Scientist: How does a nanobody grip a surface where exposed hydrophobic side chains lie between charged ones? It has to cover the greasy parts without burying a charge that has no partner. Our target is a FeoA family protein from Nitrobacteraceae.

Target sequence: MTQIPHHNGHSHHQPILLGNARRGYRGVVQAIDPQRGTSSLQPVELESRLIELGFVEGAKVEVLHEGIIGRDPIAVRVDNITIAVRRREAMAVVLM

Starting nanobody: EVQLVESGGGLVQAGGSLRLSCVASGITISDSSLAWYRQPPGNERDWVATIIDGDTVYADSVKGRFTVSRDNAKNTLYLQMNSLEPEDTATYYCWDQKRKIWGQGTLVTVSS

Backbone model:
């Protein structure tokens, strides 16, 4: 099984963001980058909020459900608990 | 101290309706993300619905049958359950997403 690096100008440069993930997506949290999110909270507060919800490096996530309007909010299983989050704030959650 | 107290559970026939209440203290529910969970006998807790910023997302198994609402004056979250099925039998819990605080639960039994 050989892994061949490819041109790094495409999907390898674009992080997977939870805020763009659709129902059924499974991933693992890489980091929180609050600058990618939009919130009434300041970036440091948004980051703290997301960490408290369980979005820490290595946490397993799965998008389970979506709201009707704009597929928002999303219900996300984070390890063993399901939480709801707005897509605009979930843009701060970088997945592997 | 934040507390969540559920009530309104009981025995109901299949096809019937119940409304559950979750009375909050120590927080203001209009500013909170609150969820309903349920634990069927002998099983783990399953997510039912969450209200965030006035919008609600539901599990597929309850969409169209269950509705979440709030009464801000009473600081109370409601779960209106219609068209109940035996599979809805569970202890229902209110959960504060931000603070990770559970209520004590209220038992709903749906008989055929």
């Amino acid at each position: 099984m050989t892994q061949i690096p490819h041109h790094n100008g495409h999907s390898h440069h674009q992080p997977i963001l939870l805020g763009n993930a659709r129902r059924g997506y499974r991933g693992v949290v890489q980091a929180i980058d609050p600058q990618r999110g939009t919130s009434s909270l300041q970036p440091v507060e948004l980051e703290s909020r997301l960490i408290e919800l369980g979005f820490v490096e290595g946490a397993k996530v799965e998008v389970l459900h979506e709201g009707i309007i704009g597929r928002d909010p999303i219900a996300v299983r984070v390890d063993n608990i399901t939480i709801a989050v707005r897509r605009r704030e979930a843009m701060a959650v970088v997945l592997m | 101290e934040v507390q969540l107290v559920e009530s309104g559970g009981g025995l109901v026939q299949a096809g019937g309706s119940l409304r559950l209440s979750c009375v909050a203290s120590g927080i203001t529910i209009s500013d909170s993300s609150l969820a309903w969970y349920r634990q069927p006998p002998g099983n783990e807790r399953d997510w039912v619905a969450t209200i965030i910023d006035g919008d609600t997302v539901y599990a597929d198994s309850v969409k169209g049958r269950f509705t979440v609402s709030r009464d801000n004056a009473k600081n109370t979250l409601y779960l209106q359950m219609n068209s109940l099925e035996p599979e809805d039998t569970a202890t229902y819990y209110c959960w504060d997403q931000k603070r990770k605080i559970w209520g004590q639960g209220t038992l709903v039994t749906v008989s055929s």

Colleague: The site is a set of strands bordered by helices and loops, with several arginines around it. The structures and binding effects we discuss are all computed, not measured. Numbering runs sequentially along each chain, without an antibody scheme.

Scientist: The first trial is D53Y, in the binder's CDR2. What happens?

Colleague: It is expected to be a weaker binder. D53 forms a salt bridge with target R86. Tyrosine rests against that arginine but cannot pair with its charge, and binder I52 also loses its backbone hydrogen bond to R86.

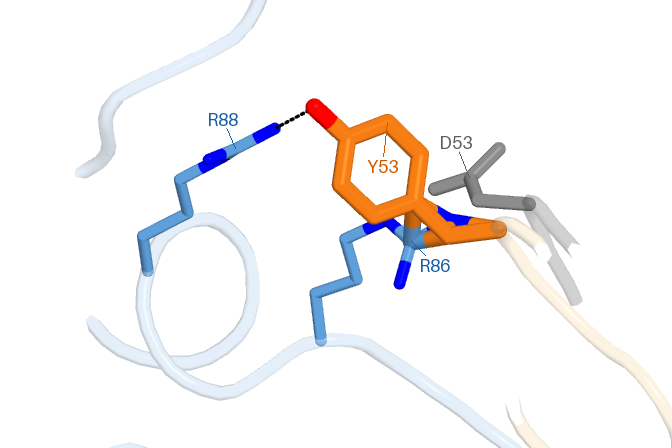
D53Y is shown near target R86 and R88, with the old side chain gray, the new one orange and target residues blue. Each close-up shows one of several predicted models, with close polar atoms joined by dashes; the text follows the consensus of the predictions, so the two can differ.

Scientist: And D53E?

Colleague: A stronger binder is predicted. Glutamate keeps the charge and adds a methylene, forming salt bridges with both target R86 and R88, plus packing and a backbone hydrogen bond with R86. The extra reach seems to outweigh coming near the target's negative E89. This becomes the parent sequence.

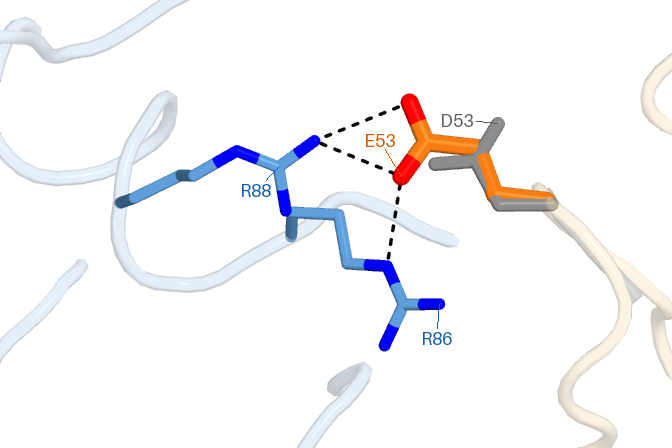
D53E is shown with target R86 and R88.

Scientist: What about K100N, in CDR3?

Colleague: We expect a weaker binder. K100 hydrogen bonds to the backbone of E52 in a target helix, while asparagine finds no lasting contact, probably because it is too short. Binder K98 also ends up against the like-charged target R49.

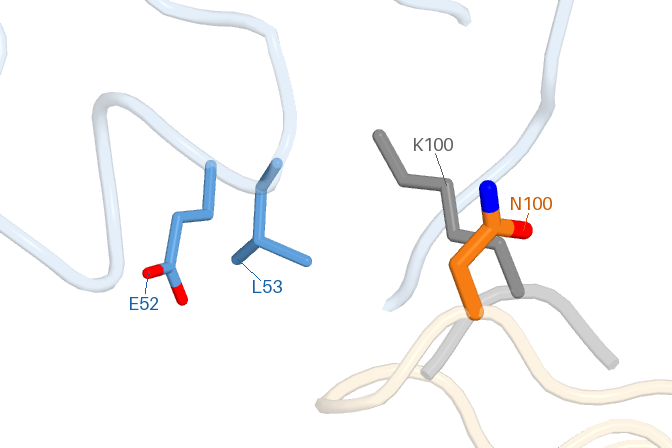
K100N is shown with target E52 and L53.

Scientist: How does D55E fare in CDR2?

Colleague: It should bind about as well as the parent sequence, which stays. D55 packs and pairs with target R86, whereas glutamate lies against target P73. Binder I52 picks up contact with R86, which may offset the lost salt bridge.

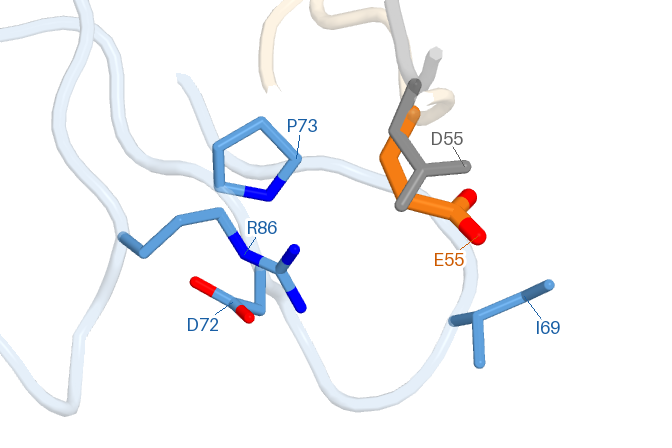
D55E is shown with target I69, D72, P73 and R86.

Scientist: And its neighbor, with G54E?

Colleague: Predicted binding is essentially unchanged, so the mutation is not kept. The glycine has no persistent target contact, and glutamate only grazes target R86. An acid near an arginine apparently adds little unless the two actually pair.

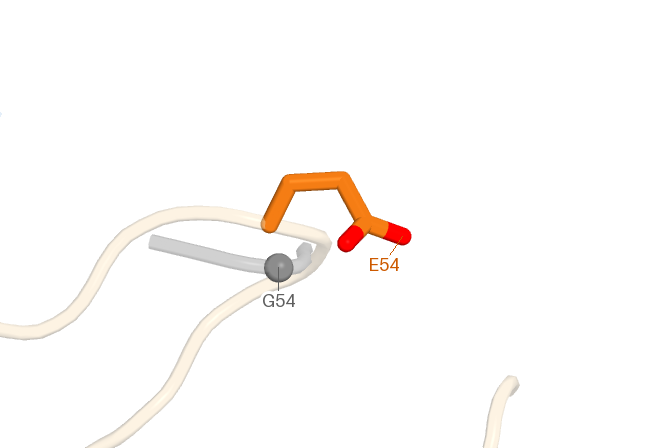
G54E is shown, with no target residue near enough to draw.

Scientist: What does Q97N do in CDR3?

Colleague: That variant is expected to be a much weaker binder. Q97 lies against target L53, I83 and A84 and hydrogen bonds to the A84 backbone. Asparagine has the same amide on a shorter stem and holds none of these contacts, while binder W95 loses target I83. Reach appears to matter greatly here.

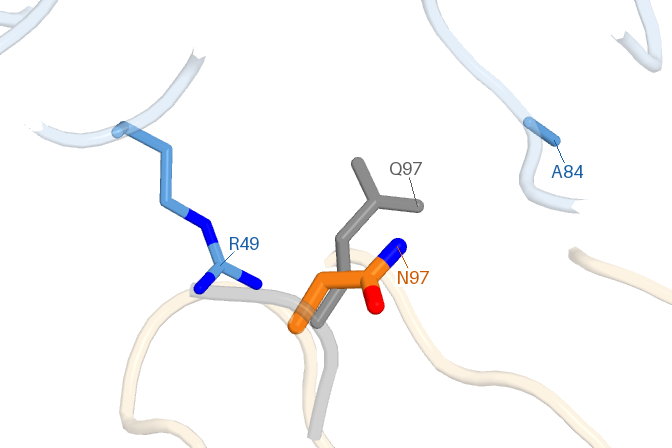
Q97N is shown with target R49 and A84, the old binder laid onto the new pose.

Scientist: What if the charge at binder position 53 is reversed, with E53K?

Colleague: The prediction is a weaker binder. Both salt bridges, to target R86 and R88, disappear, and lysine merely brushes R86. Together with the tyrosine result, this suggests the position wants a negative charge.

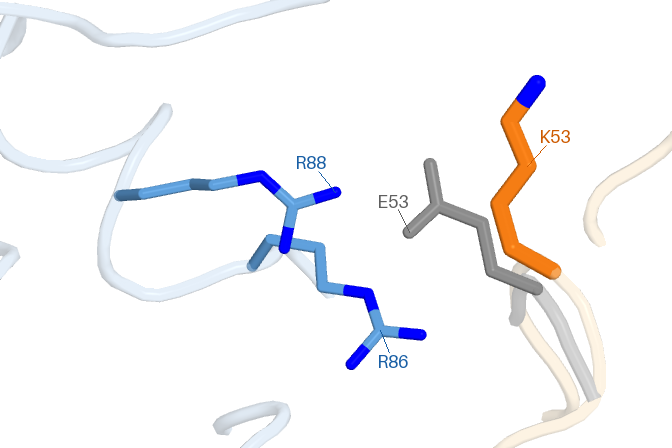
E53K is shown with target R86 and R88.

Scientist: And Q97W?

Colleague: It too is expected to be a weaker binder. Tryptophan packs against target L41, R49 and L53, with a backbone hydrogen bond to R49, and binder K100 gains a salt bridge with target E52. But glutamine's contacts with target I83 and A84 are gone, including the hydrogen bond. New contacts toward the helix seem not to repay losing the strand.

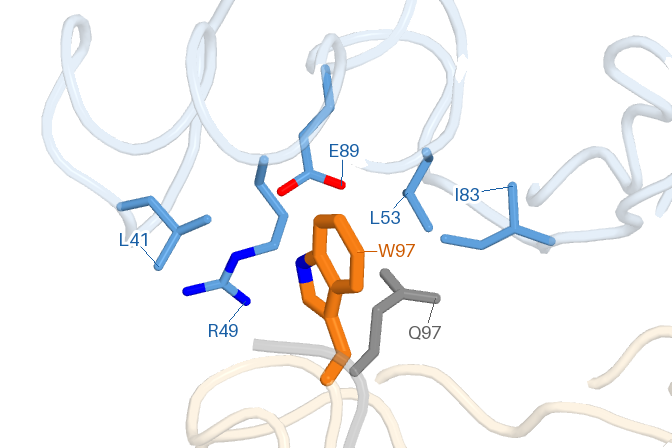
Q97W is shown with target L41, R49, L53, I83 and E89, the old binder laid onto the new pose.

Scientist: Back in CDR2, what comes of I52R?

Colleague: A far weaker binder is expected. I52 sits against target P73, A84 and V85. With arginine, the nanobody has no reliable predicted placement, so its contacts cannot be read. Plausibly, a long cation fits badly on a hydrophobic patch beside target R86.

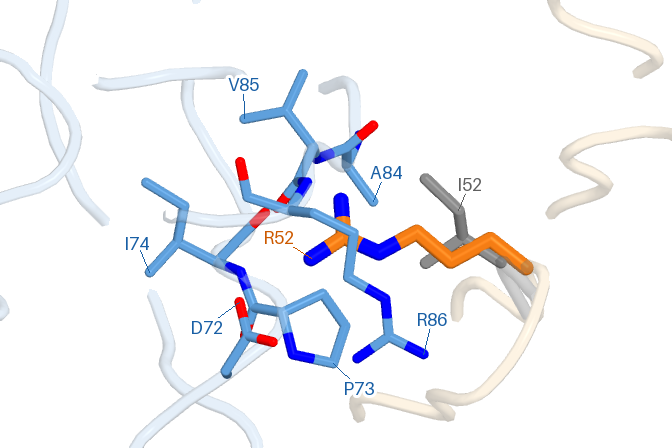
I52R is shown with target D72, P73, I74, A84, V85 and R86, the variant laid onto the earlier design's pose.

Scientist: How about D55V?

Colleague: It is predicted to be an equally good binder, and the parent sequence stays. Like glutamate, valine trades target R86 for P73, while binder I52 gains contact with R86. So the salt bridge from D55 looks replaceable.

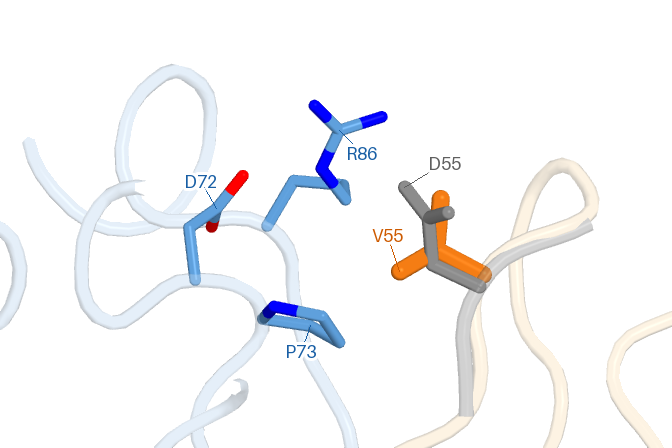
D55V is shown with target D72, P73 and R86.

Scientist: And I52V?

Colleague: This one is expected to be a stronger binder. Valine keeps target P73 and A84, gives up V85, and gains packing and a backbone hydrogen bond with R86. Binder V57 also reaches target G67. Perhaps the smaller side chain lets CDR2 settle closer. The parent sequence now carries I52V+D53E.

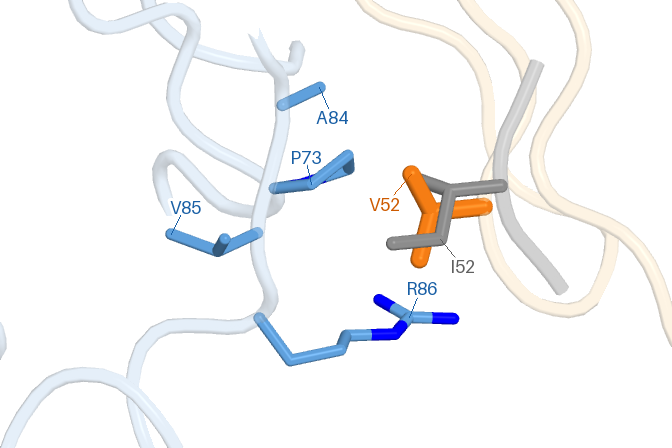
I52V is shown with target P73, A84, V85 and R86.

Scientist: What does G54E do on that background?

Colleague: Again the expected binding hardly moves, and glycine stays. Glutamate still only skims target R86. Binder E53 loses its backbone hydrogen bond to R86, as in the other neutral trials, so that bond seems dispensable.

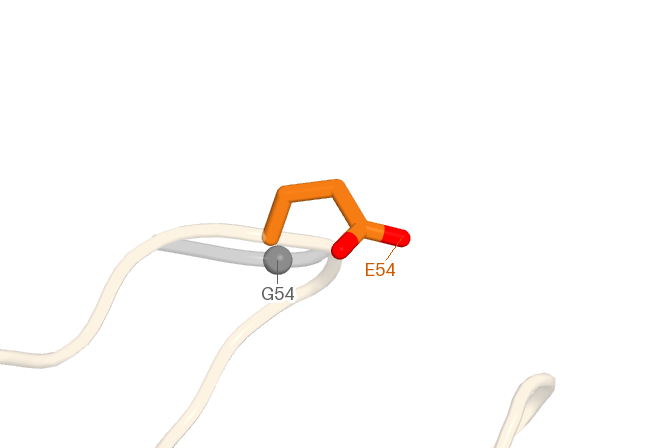
G54E is shown without target residues, as none lies close enough.

Scientist: What about S33T+T50S, in CDR1 and CDR2?

Colleague: Together they are expected to make a stronger binder, and both join the parent sequence. T50 packs against target A84, while S33 has no stable contact. Afterward, T33 and S50 each touch A84 lightly, and binder E53 keeps its salt bridges but loses its other contacts with target R86. These changes do not explain the gain, and neither mutation can be credited alone.

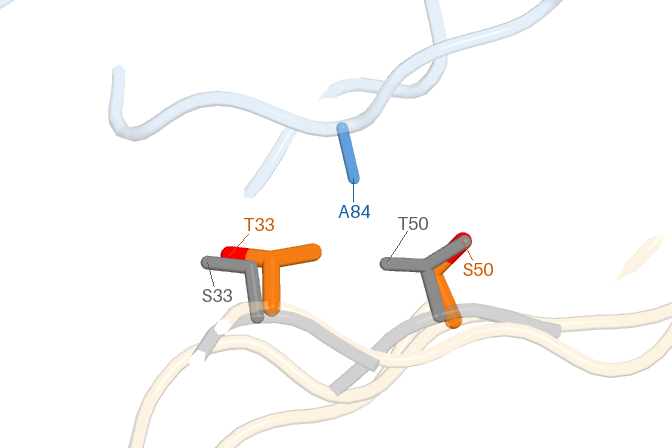
S33T+T50S is shown with target A84.

Scientist: And V57A+K100R, in CDR2 and CDR3?

Colleague: The pair is expected to give a much weaker binder. V57 covers target H65, E66, G67, P73 and A75, whereas alanine only grazes E66, G67 and P73. R100 keeps the hydrogen bond to the target E52 backbone and adds one to the L53 backbone. Lost packing is the likelier cause, though this trial cannot separate the two mutations.

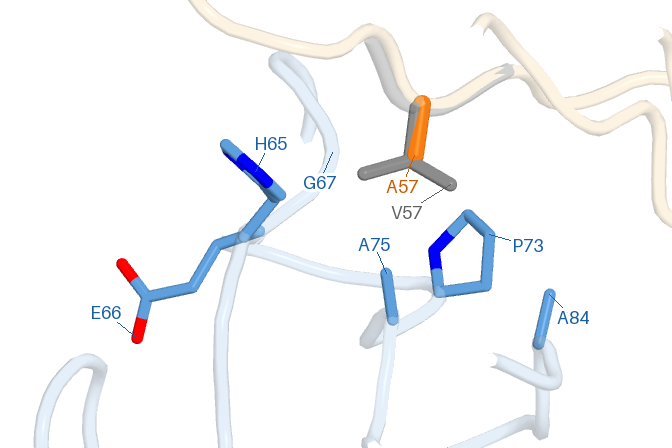
V57A is shown with target H65, E66, G67, P73, A75 and A84.

Scientist: What does V57S do by itself?

Colleague: Here as well, we expect a far weaker binder. Serine loses target H65 and makes only glancing contact with the rest of the patch. This isolates the position and suggests that valine's branched, nonpolar bulk is needed to fill the space.

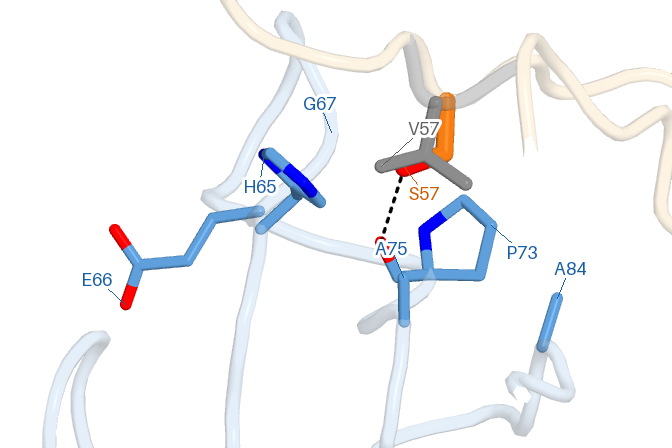
V57S is shown with target H65, E66, G67, P73, A75 and A84.

Scientist: What if V52I restores the isoleucine?

Colleague: No real change in binding is predicted, and valine stays. Isoleucine regains target V85 and keeps the backbone hydrogen bond to R86, while binder E53 loses its salt bridge with target R88. Valine's earlier advantage may therefore depend on the surrounding residues.

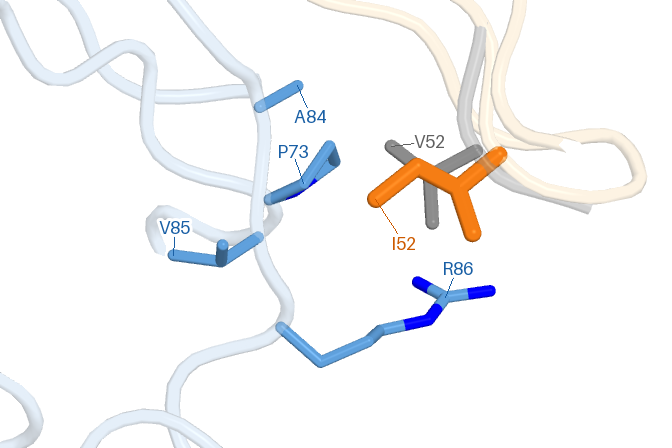
V52I is shown with target P73, A84, V85 and R86.

Scientist: And D55Y+Q97I?

Colleague: That combination is expected to be a weaker binder. Y55 lies against target P73 and R86 without the salt bridge. I97 packs with target L53, I81 and I83, but its side chain cannot hydrogen bond to the A84 backbone. Binder V52 and K100 lose their hydrogen bonds too. Earlier trials point toward position 97, but neither mutation is tested alone.

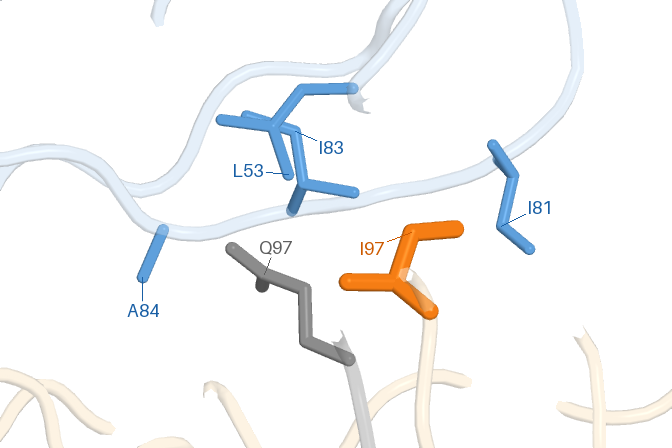
Q97I is shown with target L53, I81, I83 and A84.

Scientist: Which design comes out best overall?

Colleague: The one carrying S33T+T50S+I52V+D53E. It is expected to be a much stronger binder than the starting nanobody, and its interface is modelled with confidence.

Final sequence: EVQLVESGGGLVQAGGSLRLSCVASGITISDSTLAWYRQPPGNERDWVASIVEGDTVYADSVKGRFTVSRDNAKNTLYLQMNSLEPEDTATYYCWDQKRKIWGQGTLVTVSS

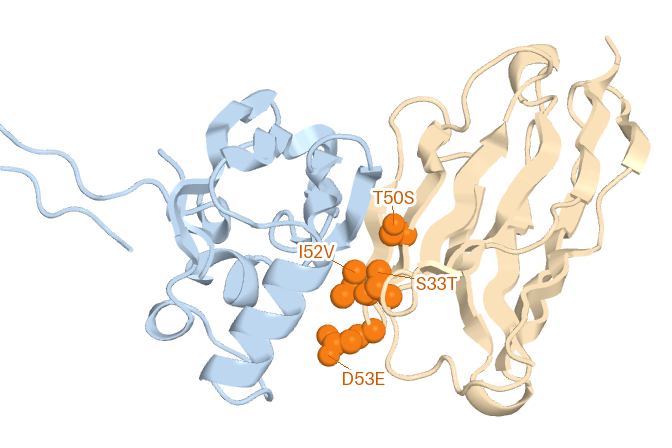
The whole final complex is shown with the target pale blue, the binder pale orange and the side chains that differ from the start as orange spheres.

Scientist: So what does this target want from a binder?

Colleague: The predictions favor snug nonpolar packing on the strands, with polar groups of the right length around it. In CDR2, that means valine at 57 over the target patch from H65 to A75, valine or isoleucine at 52 against target P73 and A84, and glutamate at 53 facing target R86 and R88. In CDR3, they favor glutamine at 97 to reach the target A84 backbone, and lysine over asparagine at 100 to reach the target E52 backbone. Binder T33 and S50 are favored as a pair, while positions 54 and 55 tolerate the single mutations tried.

Binder Y37, W47 and W95 also meet the target strands, and binder D60 pairs with target R23, though no trial tests them. The predictions argue against shrinking binder residue 57, shortening 97 or giving up its hydrogen bond, removing the acid at 53, and placing a positive charge at 52 or 53.